Antibody Fv mutants against a DUF7718 domain-containing protein

The starting design is an antibody Fv that sits across several strands and the adjoining loops of its target, a DUF7718 domain-containing protein from Chloroflexota. Every structure and outcome described here is a prediction, and none rests on a binding measurement.

Target sequence: MKERGRILRFVVQLEVYLEDIWTPVTRYDNAHRFVHRDDIRPDGTQIKTPPMAFASNEDAFNFALRDLRVNYSFYIERYRQWKRI

Starting design: VH: EVQLQESGPSLVKPSQTLSLTCSVTGDSVSNGYWSWIRKFPGNKLEYMGYIKLFDRTNYHPSLKSRISITRDTSKNQHYLQLSSVTTEDTATYYCANDDLDYWGEGTLVTVSA VL: DIVLTQSPATLSVTPGDSVSLSCRASQSVENSLHWYQQKSHESPRLLIKYASTLESGIPSRFSGSGSGTDFTLSINSVETEDFGMYFCQQVYITPETFGGGTKLEIK

Predicted complex (target, then binder):
């Protein structure tokens, strides 16, 4: 990300250490102030959320960070459940 | 308003690489997602893949070994390359934006010996 | 891959009729289903996003409903410019897939 006191583009990714490698389990990115979350399944397919709109890229970025900080255990456990199925 | 235009050859021989260009006006290809879709004879549509922020890509699994989607921000273009084509790749190829609300006119590509 | 089955394959109607087009998914796609129109020699045109949200500039005679696996596009009082192909698309899980289409033609 290039920053001049403002966020233009971002990717925020949650990873879990599994089988000796850091594995992505969910990812946020923005497009034109819309935020997309992709939930990554073990087979590589991705569940895509509907886009969310924010008043600014900073608000979108902070939302993504807060969601992952608060809910990381849910996302990791869901990934582990998908892997056992 | 966003406008997209496909360009490239209309005839490609089997085993060659199909290369198409999408020229974009009214938006920057550095922002958002940029897609390629094709329509086969018989009206079957296939979402081939897209390029995302920071040049990350998602490809249809059946194409993953043969497809490359890239972009050039200085020219405001994005590109499709499909290697090792067969006659089954004959289709009308469209480029589109991330919401698929703006589509190019489409370009028919025939793969024939 | 999620298979979308559209029915009927062809629907012949007179202008003024009201019609419903069906799209059924092989597994739940929640509300992540879009509808497109494609007239002869044109590119696809987005009509409905996320099952029921009408795209800007699309006439209000078009509407969408459904969720999960069963979706319907409705056209109230078909006009002559509405004839053409209609496709559904799921955007829930990669790879995003399209239905086989329904042809709306004049009777």
């Amino acid at each position: 990300m290039k920053e001049r006191g403002r966020i233009l583009r971002f990717v925020v990714q949650l990873e879990v250490y599994l089988e000796d490698i850091w594995t992505p389990v969910t990812r946020y990115d923005n497009a034109h102030r819309f935020v997309h979350r992709d939930d990554i399944r073990p087979d590589g397919t991705q569940i895509k959320t509907p886009p969310m709109a924010f008043a600014s890229n900073e608000d979108a970025f902070n939302f993504a960070l807060r969601d992952l900080r608060v809910n990381y255990s849910f996302y990791i456990e869901r990934y582990r459940q998908w892997k056992r199925i | 308003e966003v406008q997209l235009q496909e360009s490239g050859p209309s005839l490609v021989k089997p085993s060659q690489t199909l290369s198409l260009t999408c020229s974009v006006t009214g938006d920057s290809v550095s922002n958002g997602y940029w897609s390629w879709i094709r329509k086969f004879p018989g009206n079957k549509l296939e979402y081939m893949g897209y390029i995302k922020l920071f040049d990350r890509t998602n490809y249809h699994p059946s194409l993953k070994s043969r497809i490359s989607i890239t972009r050039d921000t200085s020219k405001n273009q994005h590109y499709l390359q499909l290697s090792s084509v067969t006659t089954e790749d004959t289709a009308t190829y469209y480029c589109a934006n991330d919401d698929l609300d703006y589509w190019g006119e489409g370009t028919l590509v025939t793969v024939s010996a | 891959d999620i298979v979308l089955t559209q029915s009927p394959a062809t629907l012949s109607v007179t202008p003024g009729d009201s019609v419903s087009l069906s799209c059924r998914a092989s597994q739940s796609v929640e509300n992540s289903l879009h509808w497109y129109q494609q007239k002869s020699h044109e590119s696809p045109r987005l009509l409905i996003k996320y099952a029921s949200t009408l795209e800007s500039g699309i006439p209000s005679r078009f509407s969408g409903s459904g969720s999960g696996t069963d979706f319907t596009l409705s056209i109230n009082s078909v006009e002559t410019e509405d004839f053409g192909m209609y496709f559904c698309q799921q955007v829930y899980i990669t790879p995003e897939t399209f239905g086989g289409g329904t042809k709306l033609e004049i009777k």

Binder residues are marked HC (heavy chain) or LC (light chain), and unmarked residues belong to the target. Numbering is sequential along each chain.

CDR-H1 and CDR-H2 cover Arg9 to Val11 and Asp29 to His32, with HC Arg56 forming a salt bridge to Asp29. CDR-L3 runs along the Thr45 to Lys48 strand, pairing backbone to backbone through LC Tyr92 and LC Thr94, while LC Glu96 forms a salt bridge to Lys48. LC Tyr50 rests on Pro50 and Pro51. Each mutant is made from and compared with the template, the best design so far, which at first is the starting design.

Mutant 1. With HC Gly32 to Glu, HC Phe54 to Ile and LC Ile93 to Leu, predicted binding is essentially unchanged. LC Leu93 lies on Thr45 and Ile47 just as isoleucine does, and HC Glu32 only grazes Ala31. HC Ile54 gives up the phenylalanine's packing on Arg9, Phe10 and Val11, while HC Lys52 gains a salt bridge to Asp29. Gain and loss may cancel, and the template is kept.

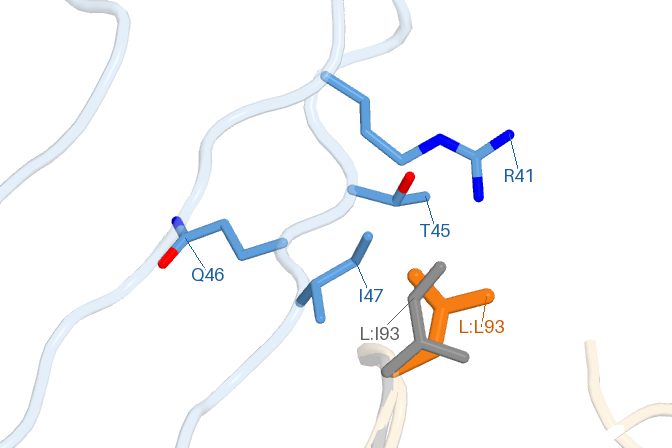
LC Ile93 to Leu beside Thr45 and Ile47, with the old side chain in gray, the new one in orange and target residues in blue. Dashes in these pictures mark polar contacts in a single prediction; some don't hold up in repeat predictions, and the text doesn't count them.

Mutant 2. The combination of LC Val91 to Leu and LC Ile93 to Gly is strongly disfavored by the calculation, which cannot place the Fv with confidence. In the template, LC Val91 just reaches Lys48 and LC Ile93 covers Thr45 and Ile47. Glycine removes that hydrophobic cover and may loosen the loop, though the larger leucine could also be responsible.

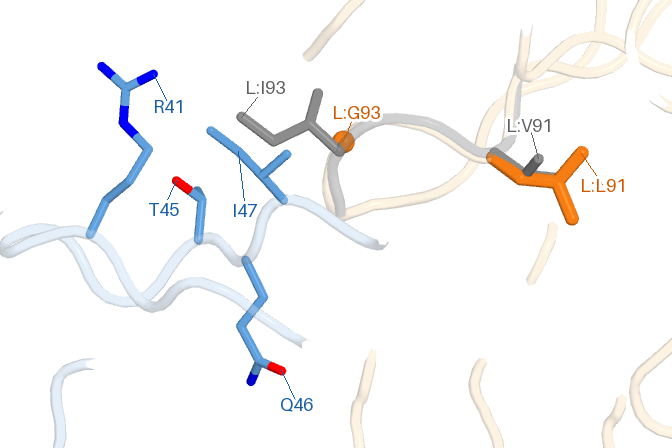
LC Ile93 to Gly and LC Val91 to Leu, laid onto the template's pose near Thr45, Gln46 and Ile47.

Mutant 3. LC Tyr50 to Pro scores far below the template. The tyrosine packs against Pro50 and Pro51, and without it no reliable binding mode emerges. Aromatic rings stack well on prolines, so the loss probably reflects that missing surface, perhaps along with distortion of CDR-L2 by the new proline.

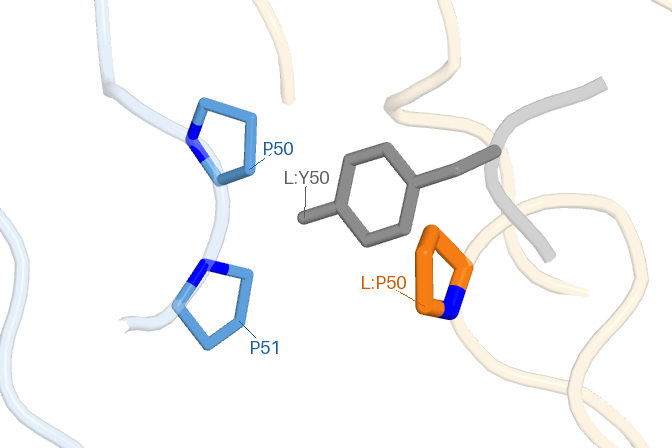
LC Tyr50 to Pro, with Pro50 and Pro51 of the target.

Mutant 4. An Fv carrying HC Lys52 to Ser and LC Tyr92 to Val is expected to be a much weaker binder, and its position on the target is uncertain. Serine removes a positive charge near Arg27, which might seem helpful, but that charge is also within reach of Asp29. Valine offers less surface to Ile47 than LC Tyr92, whose backbone also bonds to Lys48. The two effects cannot be separated.

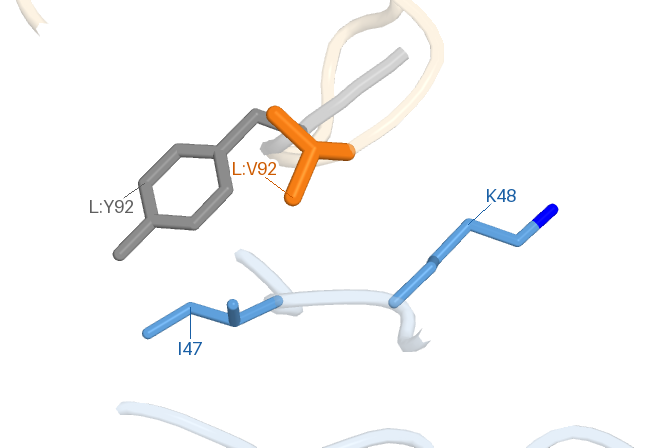
LC Tyr92 to Val, with Ile47 and Lys48 of the target.

Mutant 5. HC Asn58 to Asp scores about level with the template. Both side chains hydrogen-bond to Gln46, whose neutral amide can partner either one. The added charge finds no salt bridge, and the mutation is not adopted.

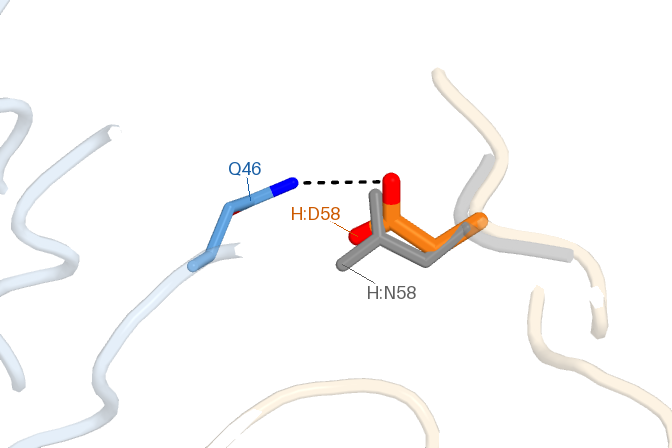
HC Asn58 to Asp, with Gln46 of the target.

Mutant 6. HC Leu53 to Asn is favored by the calculation. Leucine packs on Arg9, Asp29 and Asn30, a polar patch with which its side chain cannot hydrogen-bond. Asparagine is of similar size, keeps the packing on Arg9, and bonds to both the backbone and the side chain of Asn30. This polar match is the likely source of the gain, and the mutant becomes the template.

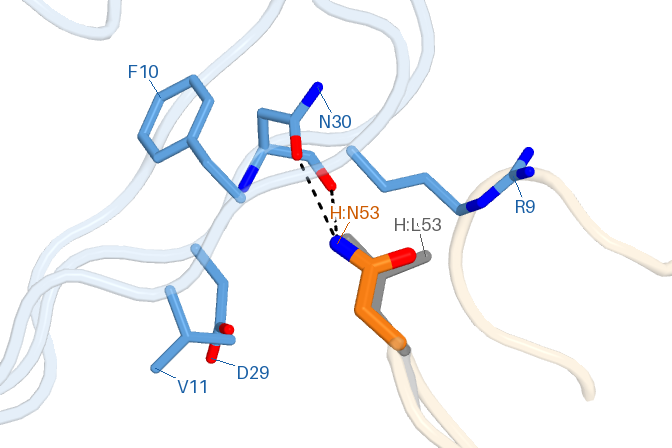
HC Leu53 to Asn, with Arg9, Asp29 and Asn30 of the target.

Mutant 7. HC Asp99 to Glu makes no appreciable difference to predicted binding. The aspartate, in CDR-H3, has no consistent contact with the target, and the longer glutamate only brushes Phe34. The template stays as it is.

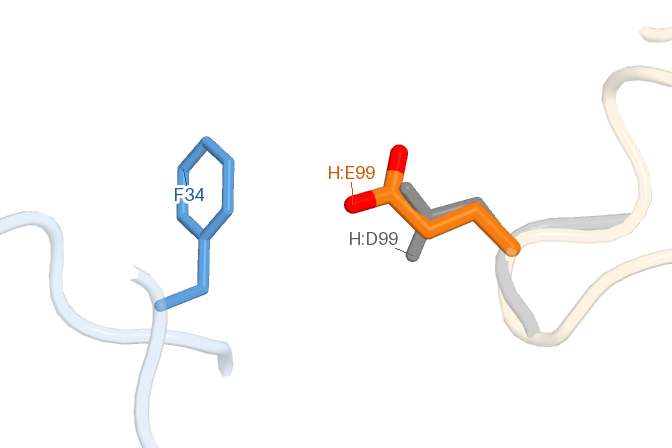
HC Asp99 to Glu, with Phe34 of the target.

Mutant 8. Together, HC Asn31 to Ser, HC Tyr50 to Arg and LC Tyr92 to Pro are far inferior by the score, and the model no longer settles on a convincing complex. Proline lacks both the ring that covers Ile47 and a backbone NH, so it may upset the pairing with Lys48. HC Arg50 introduces a positive charge at a position bordering Lys48, and serine shortens a side chain that reaches Arg9 and His32 in the starting design. Any of these could contribute.

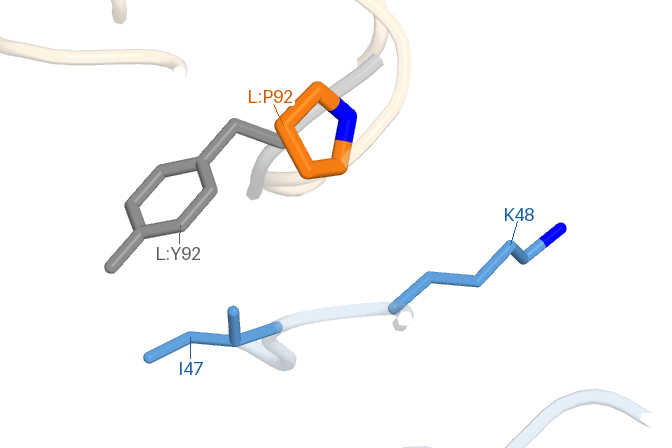
LC Tyr92 to Pro, with Ile47 and Lys48 of the target.

Mutant 9. Predicted binding is reduced by HC Tyr33 to Glu, HC Asn53 to Leu and HC Arg56 to Gln. HC Tyr33 hydrogen-bonds to Asp29, whereas the glutamate puts a like charge beside it. HC Leu53 forfeits the bonds to Asn30, undoing mutant 6. HC Gln56 replaces a repulsion from Arg27 with a hydrogen bond but loses the salt bridge to Asp29. The set appears to leave Asp29 and Asn30 with poorer partners, and it is dropped.

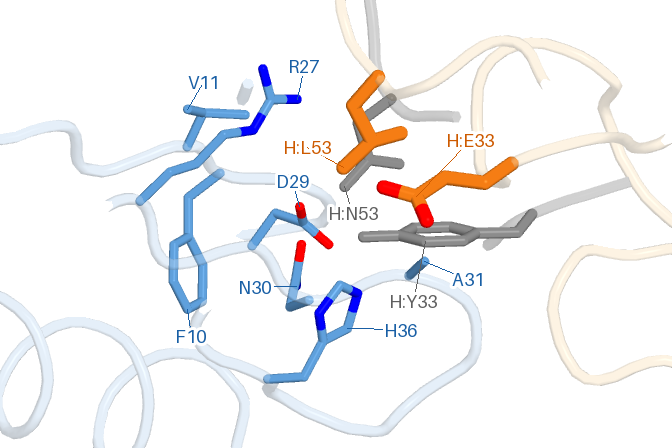
HC Asn53 to Leu and HC Tyr33 to Glu, with Arg27, Asp29, Asn30 and Ala31 of the target.

Mutant 10. The set HC Gly32 to Val, HC Tyr50 to Met and LC Ile93 to Phe scores below the template. HC Val32 gains packing on Arg9, LC Phe93 keeps Ile47 while trading Thr45 for Arg41, and HC Met50 loses the tyrosine's light touch on Lys48. Nearby, the hydrogen bonds from HC Asp27 to His32 and from HC Asn31 to Arg9 disappear. A shift in CDR-H1 may outweigh the new packing, but no single mutation can be blamed.

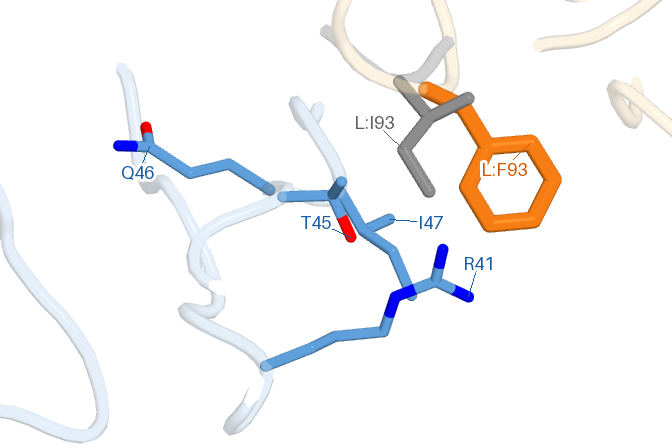
LC Ile93 to Phe, with Arg41, Thr45 and Ile47 of the target.

Mutant 11. With HC Ser30 to Asp and LC Glu96 to Phe, predicted binding is improved. Serine hardly reaches Arg9, while aspartate packs against it and forms a salt bridge. LC Phe96 gives up the salt bridge to Lys48 and packs on it instead, plausibly along the lysine's hydrocarbon stem. HC Tyr33 shifts its packing from Asp29 to Lys48, HC Lys52 gains a salt bridge to Asp29, and HC Asn31 loses its hydrogen bond to Arg9. The share of each mutation is unknown, and both enter the template.

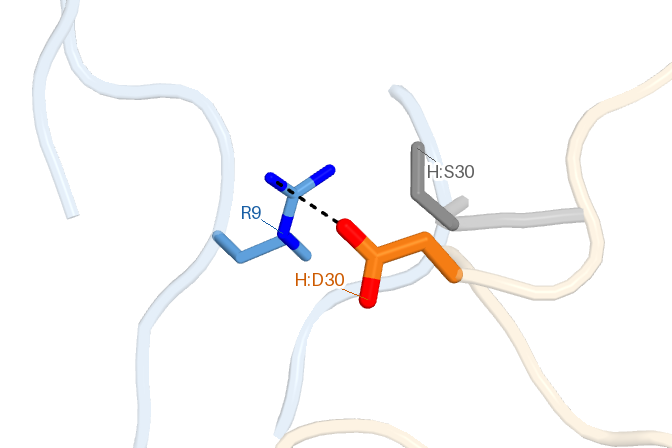
HC Ser30 to Asp, with Arg9 of the target.

Mutant 12. Pairing HC Asn53 to Asp with LC Ser32 to Asn is heavily disfavored by the calculation. LC position 32 stays at the fringe of Lys48 and Pro50 with either side chain. HC Asp53 still packs on Arg9 but loses the hydrogen bonds to Asn30, and LC Ile93 slips off Thr45. Aspartate lacks the amide's donor group and brings a negative charge toward Asp29, so it is the likelier cause, although it is not tested alone.

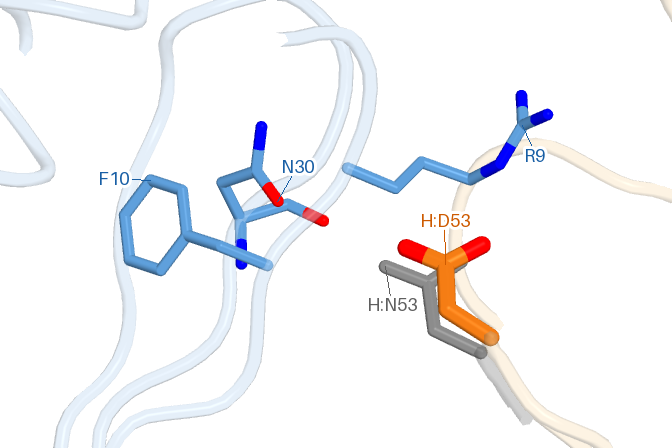
HC Asn53 to Asp, with Arg9, Phe10 and Asn30 of the target.

Mutant 13. The combination of HC Asn31 to Met, HC Tyr33 to Glu and HC Lys52 to Arg is superior by the score. HC Met31 packs on Leu8 and His32, where asparagine leans on Arg9. HC Glu33 replaces packing on His36 and Lys48 with a salt bridge to Lys48. HC Arg52 keeps the bridge to Asp29 and adds packing on His36 and a hydrogen bond to the Asn30 backbone, though it loses the bridge to Asp38 and sits near the like charge of Lys48. HC Arg56 now bridges Asp29 and Asp38, and HC Asn53 bonds to Asp29.

HC Glu33 also appears in mutant 9, where it sits against Asp29. It may fit better here because LC Glu96 no longer claims Lys48 and arginines balance Asp29. All three mutations pass into the template.

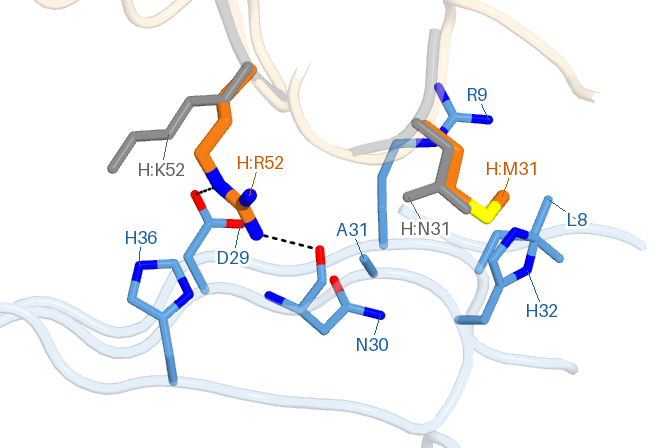
HC Lys52 to Arg and HC Asn31 to Met, with Leu8, Asp29, Asn30, His32 and His36 of the target.

Mutant 14. HC Asp99 to Glu, made on this newer template, leaves predicted binding about the same. The glutamate now skims Pro51, where aspartate makes no lasting contact. The position seems too peripheral for the extra length to matter, and aspartate is retained.

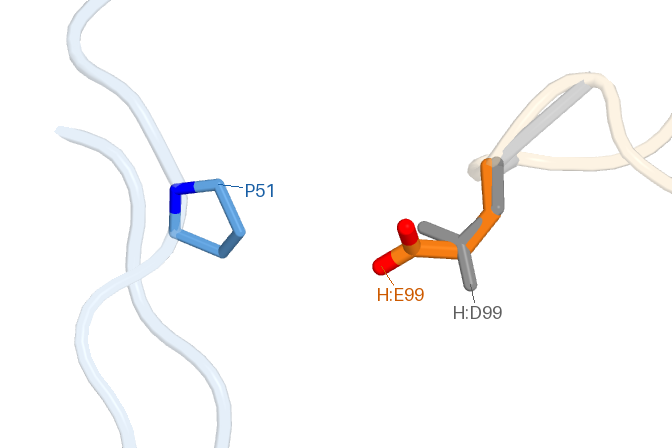
HC Asp99 to Glu, with Pro51 of the target.

Mutant 15. HC Glu33 to Arg is expected to give a far weaker binder. The salt bridge to Lys48 becomes a meeting of positive charges, and HC Arg56 loses its bridges to Asp29 and Asp38. As a lone mutation, this is good evidence that a positive charge is unsuitable here, though it does not show that glutamate beats the original tyrosine.

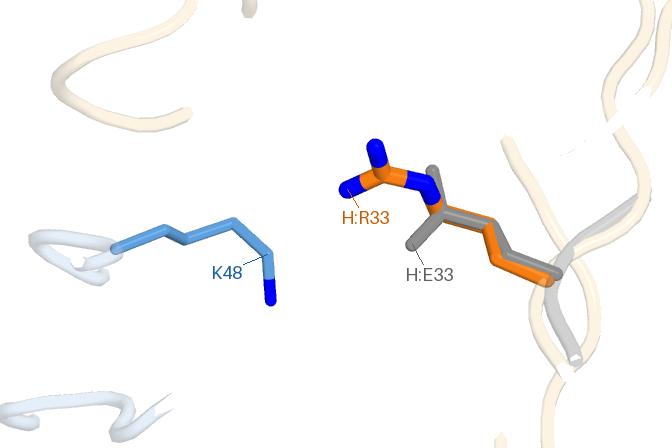
HC Glu33 to Arg, with Lys48 of the target.

Mutant 16. With HC Ser28 to Asp, HC Asp98 to Asn and HC Asp99 to Glu, the Fv scores roughly equal to the template. HC Asp28 comes to the edge of Arg9 without forming a salt bridge, HC Asn98 grazes Ala31 but no longer Lys48, and HC Glu99 brushes Pro51. All these contacts are marginal, and none of the mutations is kept.

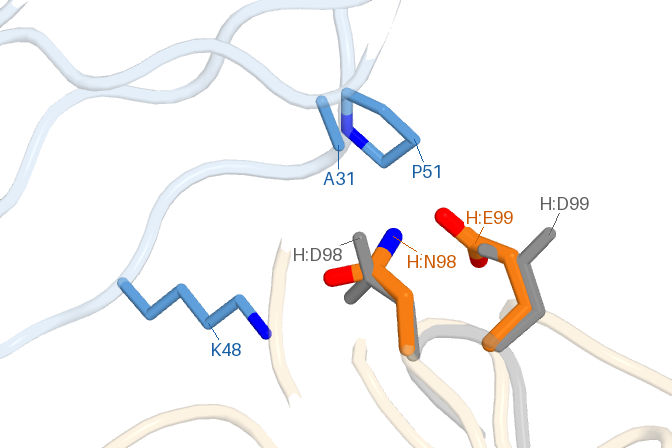
HC Asp98 to Asn and HC Asp99 to Glu, with Ala31, Lys48 and Pro51 of the target.

The best design overall is mutant 13, which carries HC Asp30, HC Met31, HC Glu33, HC Arg52, HC Asn53 and LC Phe96. It scores far above the starting design, and its interface is predicted with confidence.

Final design: VH: EVQLQESGPSLVKPSQTLSLTCSVTGDSVDMGEWSWIRKFPGNKLEYMGYIRNFDRTNYHPSLKSRISITRDTSKNQHYLQLSSVTTEDTATYYCANDDLDYWGEGTLVTVSA VL: DIVLTQSPATLSVTPGDSVSLSCRASQSVENSLHWYQQKSHESPRLLIKYASTLESGIPSRFSGSGSGTDFTLSINSVETEDFGMYFCQQVYITPFTFGGGTKLEIK

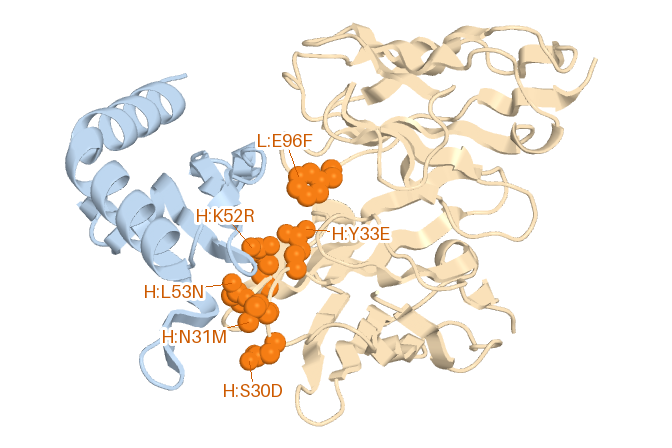
The whole final complex, with the target in pale blue, the binder in pale orange and side chains that differ from the start as orange spheres.

Against this target, the predictions favor a heavy chain that matches the charged and polar surface: a neutral amide at HC 53 for Asn30, an acid at HC 30 for Arg9, an acid at HC 33 for Lys48, and arginines at HC 52 and HC 56 for Asp29 and Asp38. HC Met31 and HC Phe54 add packing from Leu8 to Val11. In the light chain, they favor aromatic rings at LC 50, LC 92 and LC 96 for the proline pair, Ile47 and Lys48 respectively, with isoleucine or leucine at LC 93 and the CDR-L3 backbone pairing intact. Of the retained mutations, only HC Asn53 shows its benefit in isolation.

The calculations argue against a positive charge at HC 33 and proline at LC 50. Less directly, they disfavor an acid at HC 53 and replacing LC Tyr92 or LC Ile93 with smaller residues. Conservative swaps at HC 58, HC 98 and HC 99 are predicted to make little difference.